Side-chain substitutions in an antibody Fv modeled against a STAS-like domain

An arginine projecting from a helix, with two of the antibody's light-chain loops gathered around it, is the most distinctive residue of this site. The target is a STAS-like domain-containing protein from Desulfovirgula thermocuniculi. All structures and effects on binding described here are computed estimates that have not been tested experimentally.

Target sequence: MRLFLGRYGPCLAGRALGREVRERIRETLAGSDRVILDFGGVEVASHGFCDEAFGKLAQEMGFSAFKRAVRFSNCSEDVAAVVRYALRERSRAVEGV

Starting Fv: VH: QVQLVQSGAEVKKPGSSVKVSCKASGGTSNLFLISWVRQAPGQGLEWMGWIITIYGITNYAQKFQGRVIITADESSNTAYMELNSLKSEDTAVYYCAKVLTKFKYSGGGYTYTMEVIWGQGTMVTVSS VL: DIVLTQTPLSLPVSLGDQASISCRSSQSIEDDFFPPSLHWYLQKPGQSPKLLIYKVSNRASGVPDRFSGSGSGTDFTLKISRVEAEDLGVYFCSQSDFDNVVTFGAGTKLELK

Modelled complex:
């Protein structure tokens, strides 16, 4: 199952949008084992957005379950850097670092 | 067209520090993610770290942890790399670099291409 | 840190030859969440590096189709089907891992016999 995040515009920002995207991912995973998050057309994804949408979701699901269920595609290097940072930030918080 | 323009060459003594600037000009881009890479004479490329400028988030190569400080000034669209406690092996050309992504909508989907813009390089010579 | 090992370090060729350069990583660079961020650069004397291939197999703008990239896991290859004089220089691979740490290979010098 593929979710096209570019539908929200070229700039993914704000924690409210992040929460909305998190819920869309949850809904998708209720009906499918996997989701591909397609960032085609996305130029910027803010840290707050990435933390709400992906960081918190990974923490809630557990990183093993998140790793099995979620893939990122069509990310610019700028976007990938922020997504990785948000995911690692939440991973370190769980480990007590 | 976006260009990265770096500060001029420097000659430094061992134990001192150097701060190299990297200013983006031409076009409308903010710096956002800027990397610093150095190259000693006749040697390969060595990544030093990067900064996400609007957040002040940095990531440094382990080799430079504790000696390198990467900063940015959003108002002047300029990033800086400061290397402390200089040694002769720090003699190198220092580059800043930025990845640009261009998006094109066609055929019912997006395609994009990657470009990398490098500064012209800053020679830093460390000698007694 | 992930070590990228390039072979050969020096590759003497005649113009028109096929050339092949290997880049091997010390561990898989297939990100759990992302495709590999493995790139190839060409650097000519006195110049900044220039991007040739990004994300394993995609040619950068203006790069001739005689250049191709391939690979997965730990093994990656840059090929030049017919070497031209403008292709001479030093080739570097690079990668970015899940911790956002970037490393480069040591370089492969493509030079005339």
């Amino acid at each position: 199952m593929r979710l096209f995040l570019g539908r929200y515009g070229p700039c993914l920002a704000g924690r409210a949008l992040g929460r909305e995207v998190r819920e869309r991912i949850r809904e998708t995973l209720a009906g499918s084992d996997r989701v591909i998050l397609d960032f085609g057309g996305v130029e910027v994804a803010s840290h707050g957005f990435c933390d709400e949408a992906f960081g918190k979701l990974a923490q809630e699901m557990g990183f093993s379950a998140f790793k099995r269920a979620v893939r990122f595609s069509n990310c610019s290097e700028d976007v990938a850097a922020v997504v990785r940072y948000a995911l690692r930030e939440r991973s370190r918080a769980v480990e007590g670092v | 067209q976006v260009q990265l323009v770096q500060s001029g060459a420097e000659v430094k003594k061992p134990g001192s520090s150097v701060k190299v600037s990297c200013k983006a000009s031409g076009g409308t881009s903010n710096l956002f993610l800027i990397s610093w890479v150095r190259q000693a004479p006749g040697q390969g490329l060595e990544w030093m770290g990067w900064i996400i400028t609007i957040y002040g988030i940095t990531n440094y190569a382990q080799k430079f942890q504790g000696r390198v400080i990467i900063t940015a000034d959003e108002s002047s669209n300029t990033a800086y790399m400061e290397l402390n406690s200089l040694k002769s092996e720090d003699t190198a050309v220092y580059y800043c670099a930025k990845v640009l992504t261009k998006f094109k909508y066609s055929g019912g989907g997006y395609t994009y291409t990657m470009e990398v813009i490098w500064g012209q390089g800053t020679m830093v010579t460390v000698s007694s | 840190d992930i070590v990228l090992t390039q072979t050969p370090l020096s590759l003497p060729v005649s113009l028109g030859d096929q050339a092949s350069i290997s880049c091997r990583s010390s561990q898989s660079i297939e990100d759990d969440f992302f495709p590999p961020s493995l790139h190839w650069y060409l650097q000519k004397p006195g110049q900044s590096p220039k991007l040739l291939i990004y994300k394993v197999s995609n040619r950068a703008s203006g790069v001739p189709d005689r250049f191709s990239g391939s690979g997965s896991g730990t093994d990656f290859t840059l090929k030049i089907s017919r070497v031209e004089a403008e292709d001479l220089g030093v080739y570097f691979c690079s990668q970015s891992d899940f911790d956002n740490v970037v490393t480069f290979g040591a370089g492969t010098k493509l030079e005339l016999k």

Binder residues carry the prefix H: for the heavy chain or L: for the light chain, and unprefixed residues belong to the target. Numbering is sequential along each chain. Each variant is built on, and compared with, the baseline, meaning the best design so far.

The first variant is L:Phe33Tyr, in CDR-L1. The original ring packs against Phe66, Lys67, Phe72 and Leu87, while its backbone hydrogen-bonds to that of Phe72. When the substitution is introduced, the predicted complex is weaker. Tyrosine keeps the backbone bond and most of the packing but loses Leu87, and L:Asn100 loses its hydrogen bond to Ala81. The hydroxyl probably fits poorly in this largely nonpolar patch.

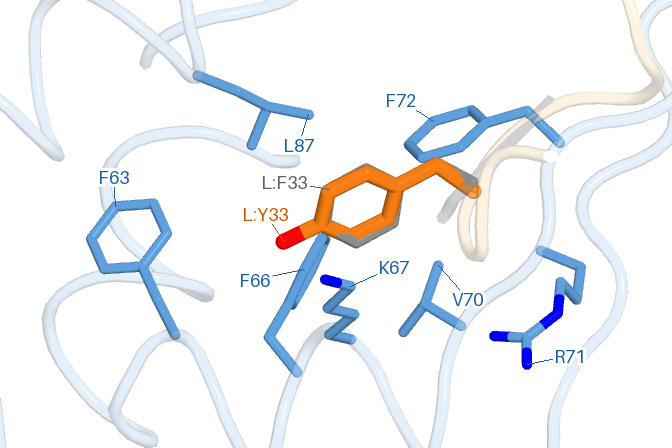
L:Phe33Tyr near Phe66, Lys67, Phe72 and Leu87, with the old side chain in gray, the new one in orange and target residues in blue. Throughout, dashed lines are the polar contacts of just the one model drawn; only those that persist from model to model count as bonds in the text.

L:Phe34Leu alters the neighboring ring, which lies against Phe72, Cys75, Ala80, Val83 and Arg84. Its modeled binding is judged far worse than the baseline's. The variant cannot be placed on the target with confidence, so its contacts are unknown. Leucine is hydrophobic too, which suggests that this pocket needs the size and flat shape of a ring.

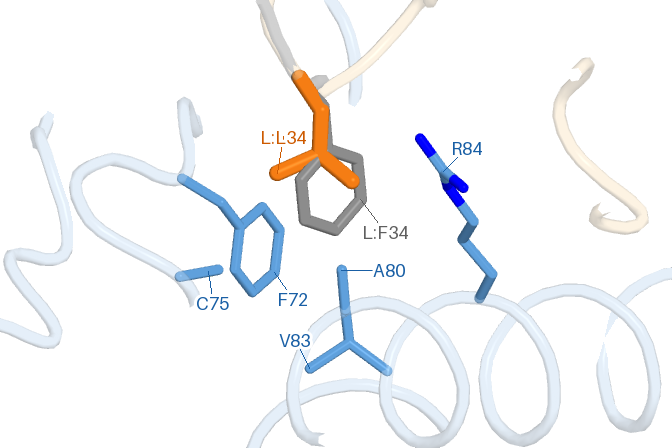
L:Phe34Leu with Phe72, Cys75, Ala80, Val83 and Arg84.

L:Ser37Arg replaces a small CDR-L1 residue that only grazes Glu77 and Arg84. If this substitution is made, binding is expected to be poorer. The arginine forms a salt bridge with Glu77, as does L:Lys55, but it also presses against the like-charged Arg84, and L:Lys55 gives up its hydrogen bond to the Cys75 backbone. Repulsion and crowding may outweigh the new ion pairs.

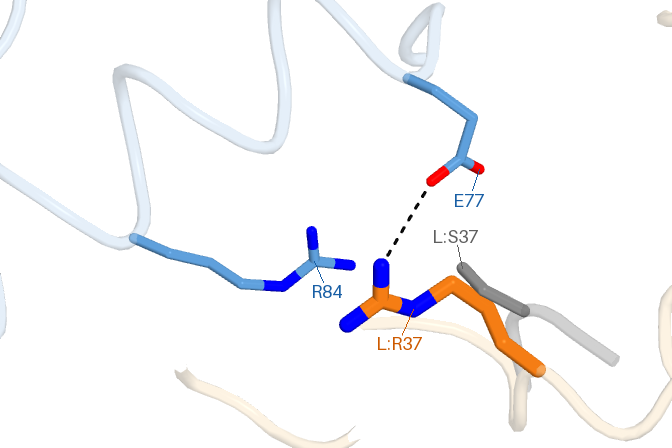
L:Ser37Arg with Glu77 and Arg84.

The next variant combines H:Phe103Lys, in CDR-H3, with L:Asp99Ala, in CDR-L3. The phenylalanine rests on Gly41 and Val42, and the aspartate forms a salt bridge with Arg88. In the model, the pair appears to leave the Fv worse at binding the target. The lysine reaches Glu43 for a salt bridge, the alanine merely packs on Arg88, and H:Tyr55 loses its hold on His47. New contacts around Glu77 seem not to compensate, although neither substitution can be blamed individually.

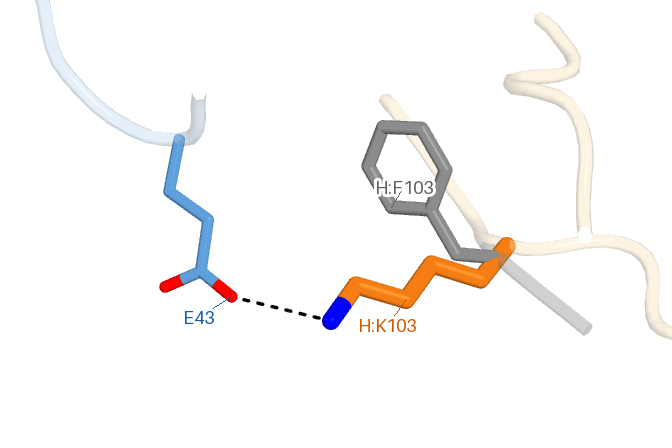
H:Phe103Lys with Glu43, the old binder superimposed on the new pose.

H:Tyr112Phe removes the hydroxyl from a CDR-H3 residue that packs on Asn74 and Cys75 and hydrogen-bonds to the Asn74 backbone. Predicted binding after this change is on par with the baseline, which is retained. The phenylalanine makes only marginal contact with either residue, so the tyrosine's interactions seem to contribute little.

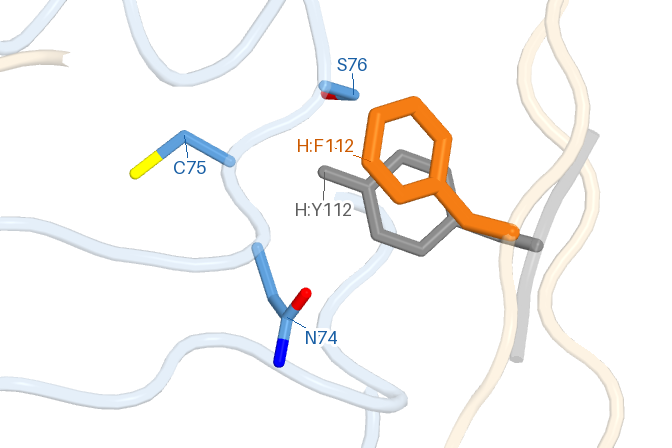
H:Tyr112Phe with Asn74, Cys75 and Ser76.

H:Phe103Tyr adds a hydroxyl to the ring that rests on Gly41 and Val42. With it applied, modeled binding is enhanced, and the variant becomes the baseline. The ring now lies on Gly40 and Gly41, and the residue hydrogen-bonds to the backbone of Asn74 and Ser76. Tyrosine probably suits this position because it can cover the flat glycine surface while reaching polar main-chain groups in the adjacent loop.

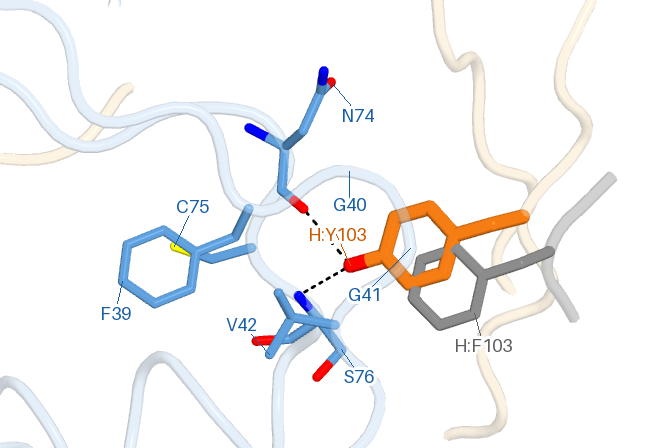
H:Phe103Tyr with the loop residues Phe39 to Val42 and Asn74 to Ser76.

H:Tyr55Arg and L:Asn100Ser are made together. The CDR-H2 tyrosine packs on Ser46 and His47 and hydrogen-bonds to the His47 backbone, while the CDR-L3 asparagine packs on and hydrogen-bonds to both Ala81 and Arg84. When they are introduced, the predicted complex is much weaker. The arginine still engages His47, but the serine hardly reaches Ala81 or Arg84. L:Ser96 also loses its bond to Arg84, and L:Phe98 its packing on Leu87. A loosened CDR-L3 grip on the helix is a plausible cause, but the two substitutions are not tested separately.

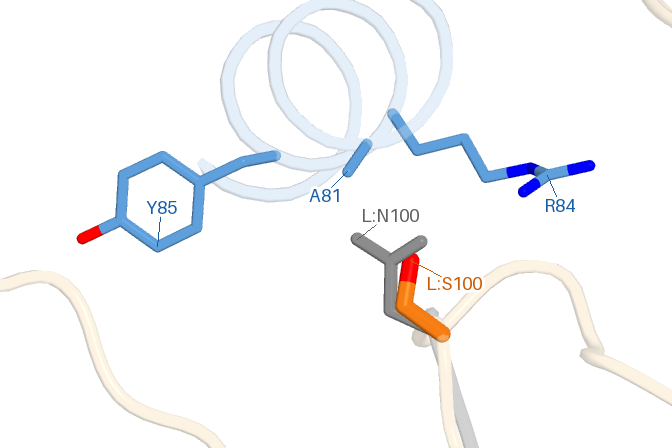
L:Asn100Ser with Ala81, Arg84 and Tyr85.

L:Ser96Ile exchanges a CDR-L3 serine, hydrogen-bonded to Arg84, for a branched nonpolar residue. Its computed binding is judged better, and the substitution is carried forward. The isoleucine only brushes Glu77 and Arg84, and the bond from L:Lys55 to Cys75 disappears, so the contacts do not explain the gain. Better packing within the Fv is one possibility.

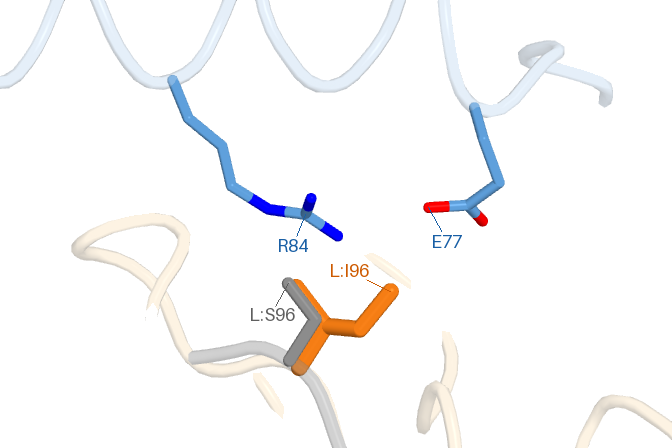
L:Ser96Ile with Glu77 and Arg84.

H:Tyr110Thr replaces another CDR-H3 ring that lies on Gly40 and Gly41. If it is made, binding is predicted to be poorer. Threonine keeps no persistent contact with the target. Because glycines offer no side chain to meet it, a short residue probably cannot reach the surface that the ring covers.

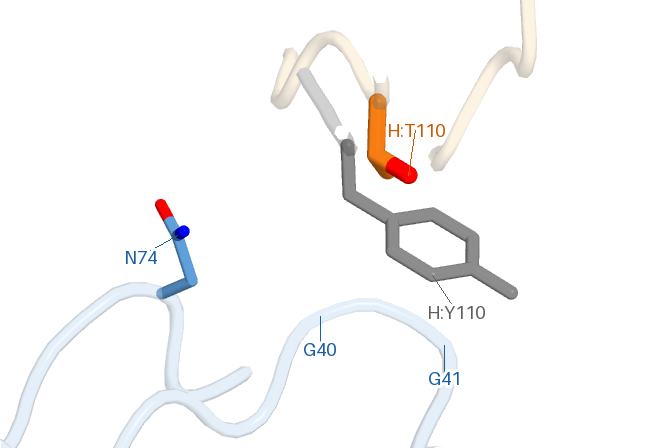
H:Tyr110Thr with Gly40, Gly41 and Asn74.

L:Asp32Asn neutralizes a CDR-L1 residue that, in the current baseline, packs on Lys67 and hydrogen-bonds to Arg71 through the backbone. In the model, this leaves the Fv no better or worse at binding, and it is not adopted. Asparagine keeps the Lys67 packing without the Arg71 bond, while L:Lys55 regains its bond to Cys75. A negative charge appears to be optional here.

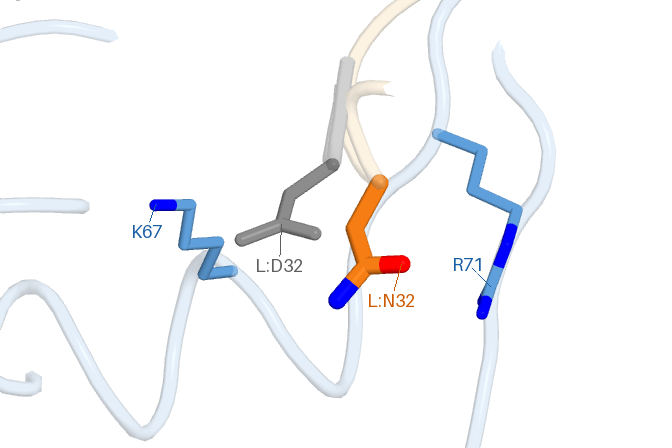
L:Asp32Asn with Lys67 and Arg71.

H:Tyr110Ser returns to the ring covering Gly40 and Gly41. Predicted binding after this substitution is worse than that of the baseline. Serine makes only glancing contact with the glycines and Asn74, and H:Tyr103 loses its hydrogen bonds to Asn74 and Ser76. As with threonine, lost surface coverage is the likely cost, and the ring may also help position H:Tyr103.

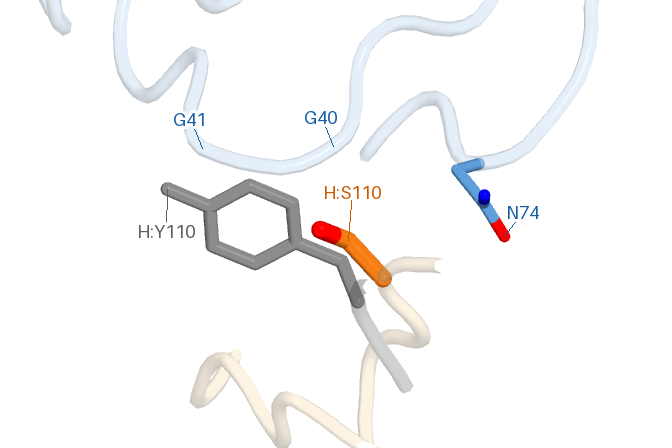
H:Tyr110Ser with Gly40, Gly41 and Asn74.

H:Val99Ala and H:Tyr112Gly together shorten two CDR-H3 side chains. The valine packs on Glu77, whereas the tyrosine in this baseline is barely in contact with Asn74 and Cys75. With both applied, binding is predicted to be enhanced, and the pair enters the baseline. Alanine still packs on Glu77, and glycine only skims Asn74. Elsewhere, H:Tyr110 gains a backbone hydrogen bond to Asn74, H:Met114 packs on Glu77, and L:Lys55 bonds to Cys75 again. Less bulk may let the loop settle against the target, though neither substitution can be credited alone.

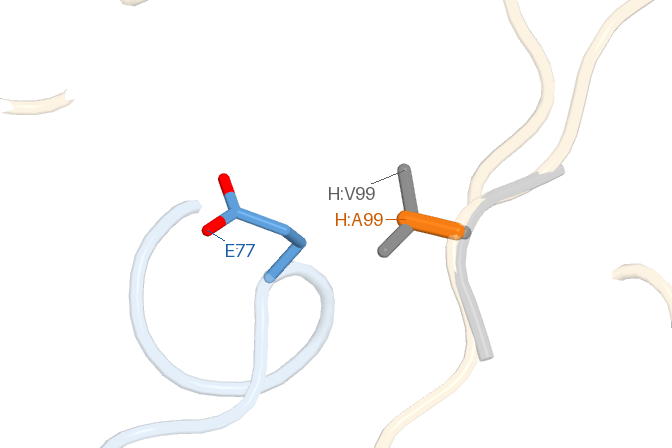
H:Val99Ala with Glu77.

H:Ile57Phe enlarges a CDR-H2 residue that packs on Tyr85. When it is introduced, the modeled complex is about as tight as before, and isoleucine is kept. The ring contacts His47 as well as Tyr85, so this spot seems to accept either hydrophobic residue without rewarding the extra reach.

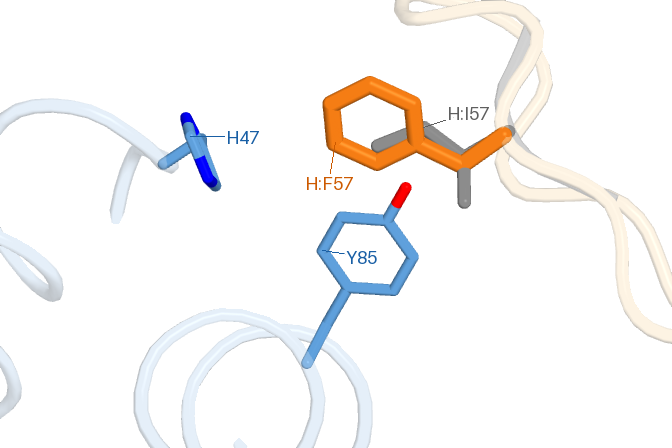
H:Ile57Phe with His47 and Tyr85.

L:Asp31Val changes a CDR-L1 residue at the fringe of Lys67. Its computed binding is judged equivalent, and the baseline stands. Valine is similarly peripheral, which probably explains why removing the charge matters little.

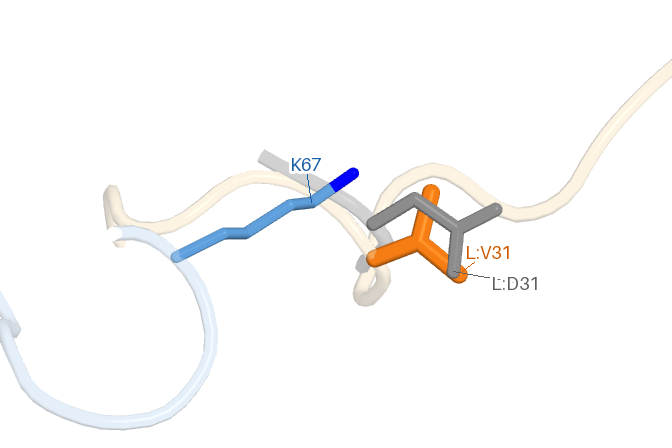
L:Asp31Val with Lys67.

H:Asn30Ser alters a CDR-H1 residue that has no lasting contact with the target. If it is made, predicted binding is comparable, and the baseline is again unchanged. Serine also stays clear of the target, consistent with a position outside the interface.

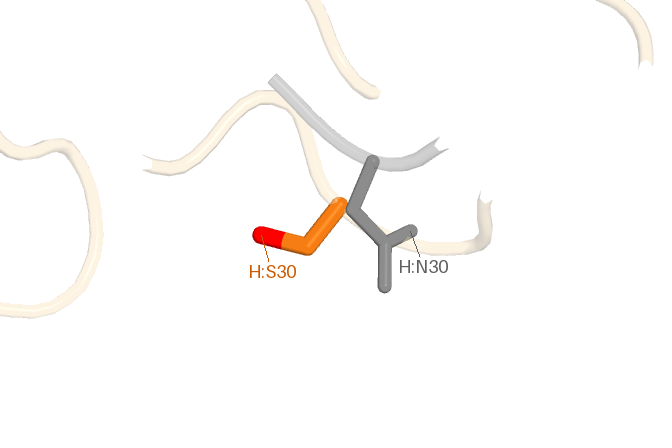
H:Asn30Ser, with no target residue close enough to be drawn.

The best design overall carries H:Val99Ala, H:Phe103Tyr, H:Tyr112Gly and L:Ser96Ile. It is predicted to bind far better than the starting Fv, and its interface is modeled with confidence.

Final Fv: VH: QVQLVQSGAEVKKPGSSVKVSCKASGGTSNLFLISWVRQAPGQGLEWMGWIITIYGITNYAQKFQGRVIITADESSNTAYMELNSLKSEDTAVYYCAKALTKYKYSGGGYTGTMEVIWGQGTMVTVSS VL: DIVLTQTPLSLPVSLGDQASISCRSSQSIEDDFFPPSLHWYLQKPGQSPKLLIYKVSNRASGVPDRFSGSGSGTDFTLKISRVEAEDLGVYFCSQIDFDNVVTFGAGTKLELK

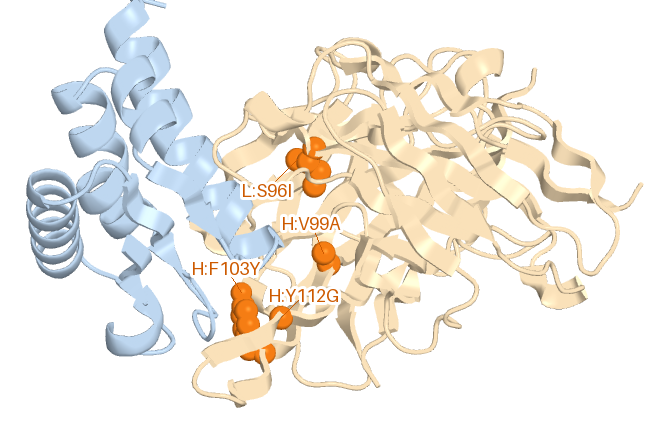
The final complex, with the target in pale blue, the binder in pale orange and the side chains that differ from the start as orange spheres.

Against this target, the predictions favor aromatic residues on two surfaces. L:Phe33 and L:Phe34 occupy the hydrophobic patch around Phe72, while H:Tyr103 and H:Tyr110 cover Gly40 and Gly41 and hydrogen-bond to the loop containing Asn74. They also favor small residues at H:99 and H:112, taken as a pair, and isoleucine over serine at L:96. L:Asn100 at Ala81 and Arg84, L:Asp99 at Arg88 and H:Tyr55 at His47 are best retained, although the evidence for each comes only from double substitutions. The salt bridge from H:Lys98 to Asp78 and the packing of H:Phe32 and H:Leu33 on the same helix persist but are never varied. Positions H:30, H:57, L:31 and L:32 tolerate the changes tried. The models disfavor a hydroxyl on the L:33 ring, leucine at L:34, short polar residues at H:110, and a bulky positive side chain at L:37 beside Arg84.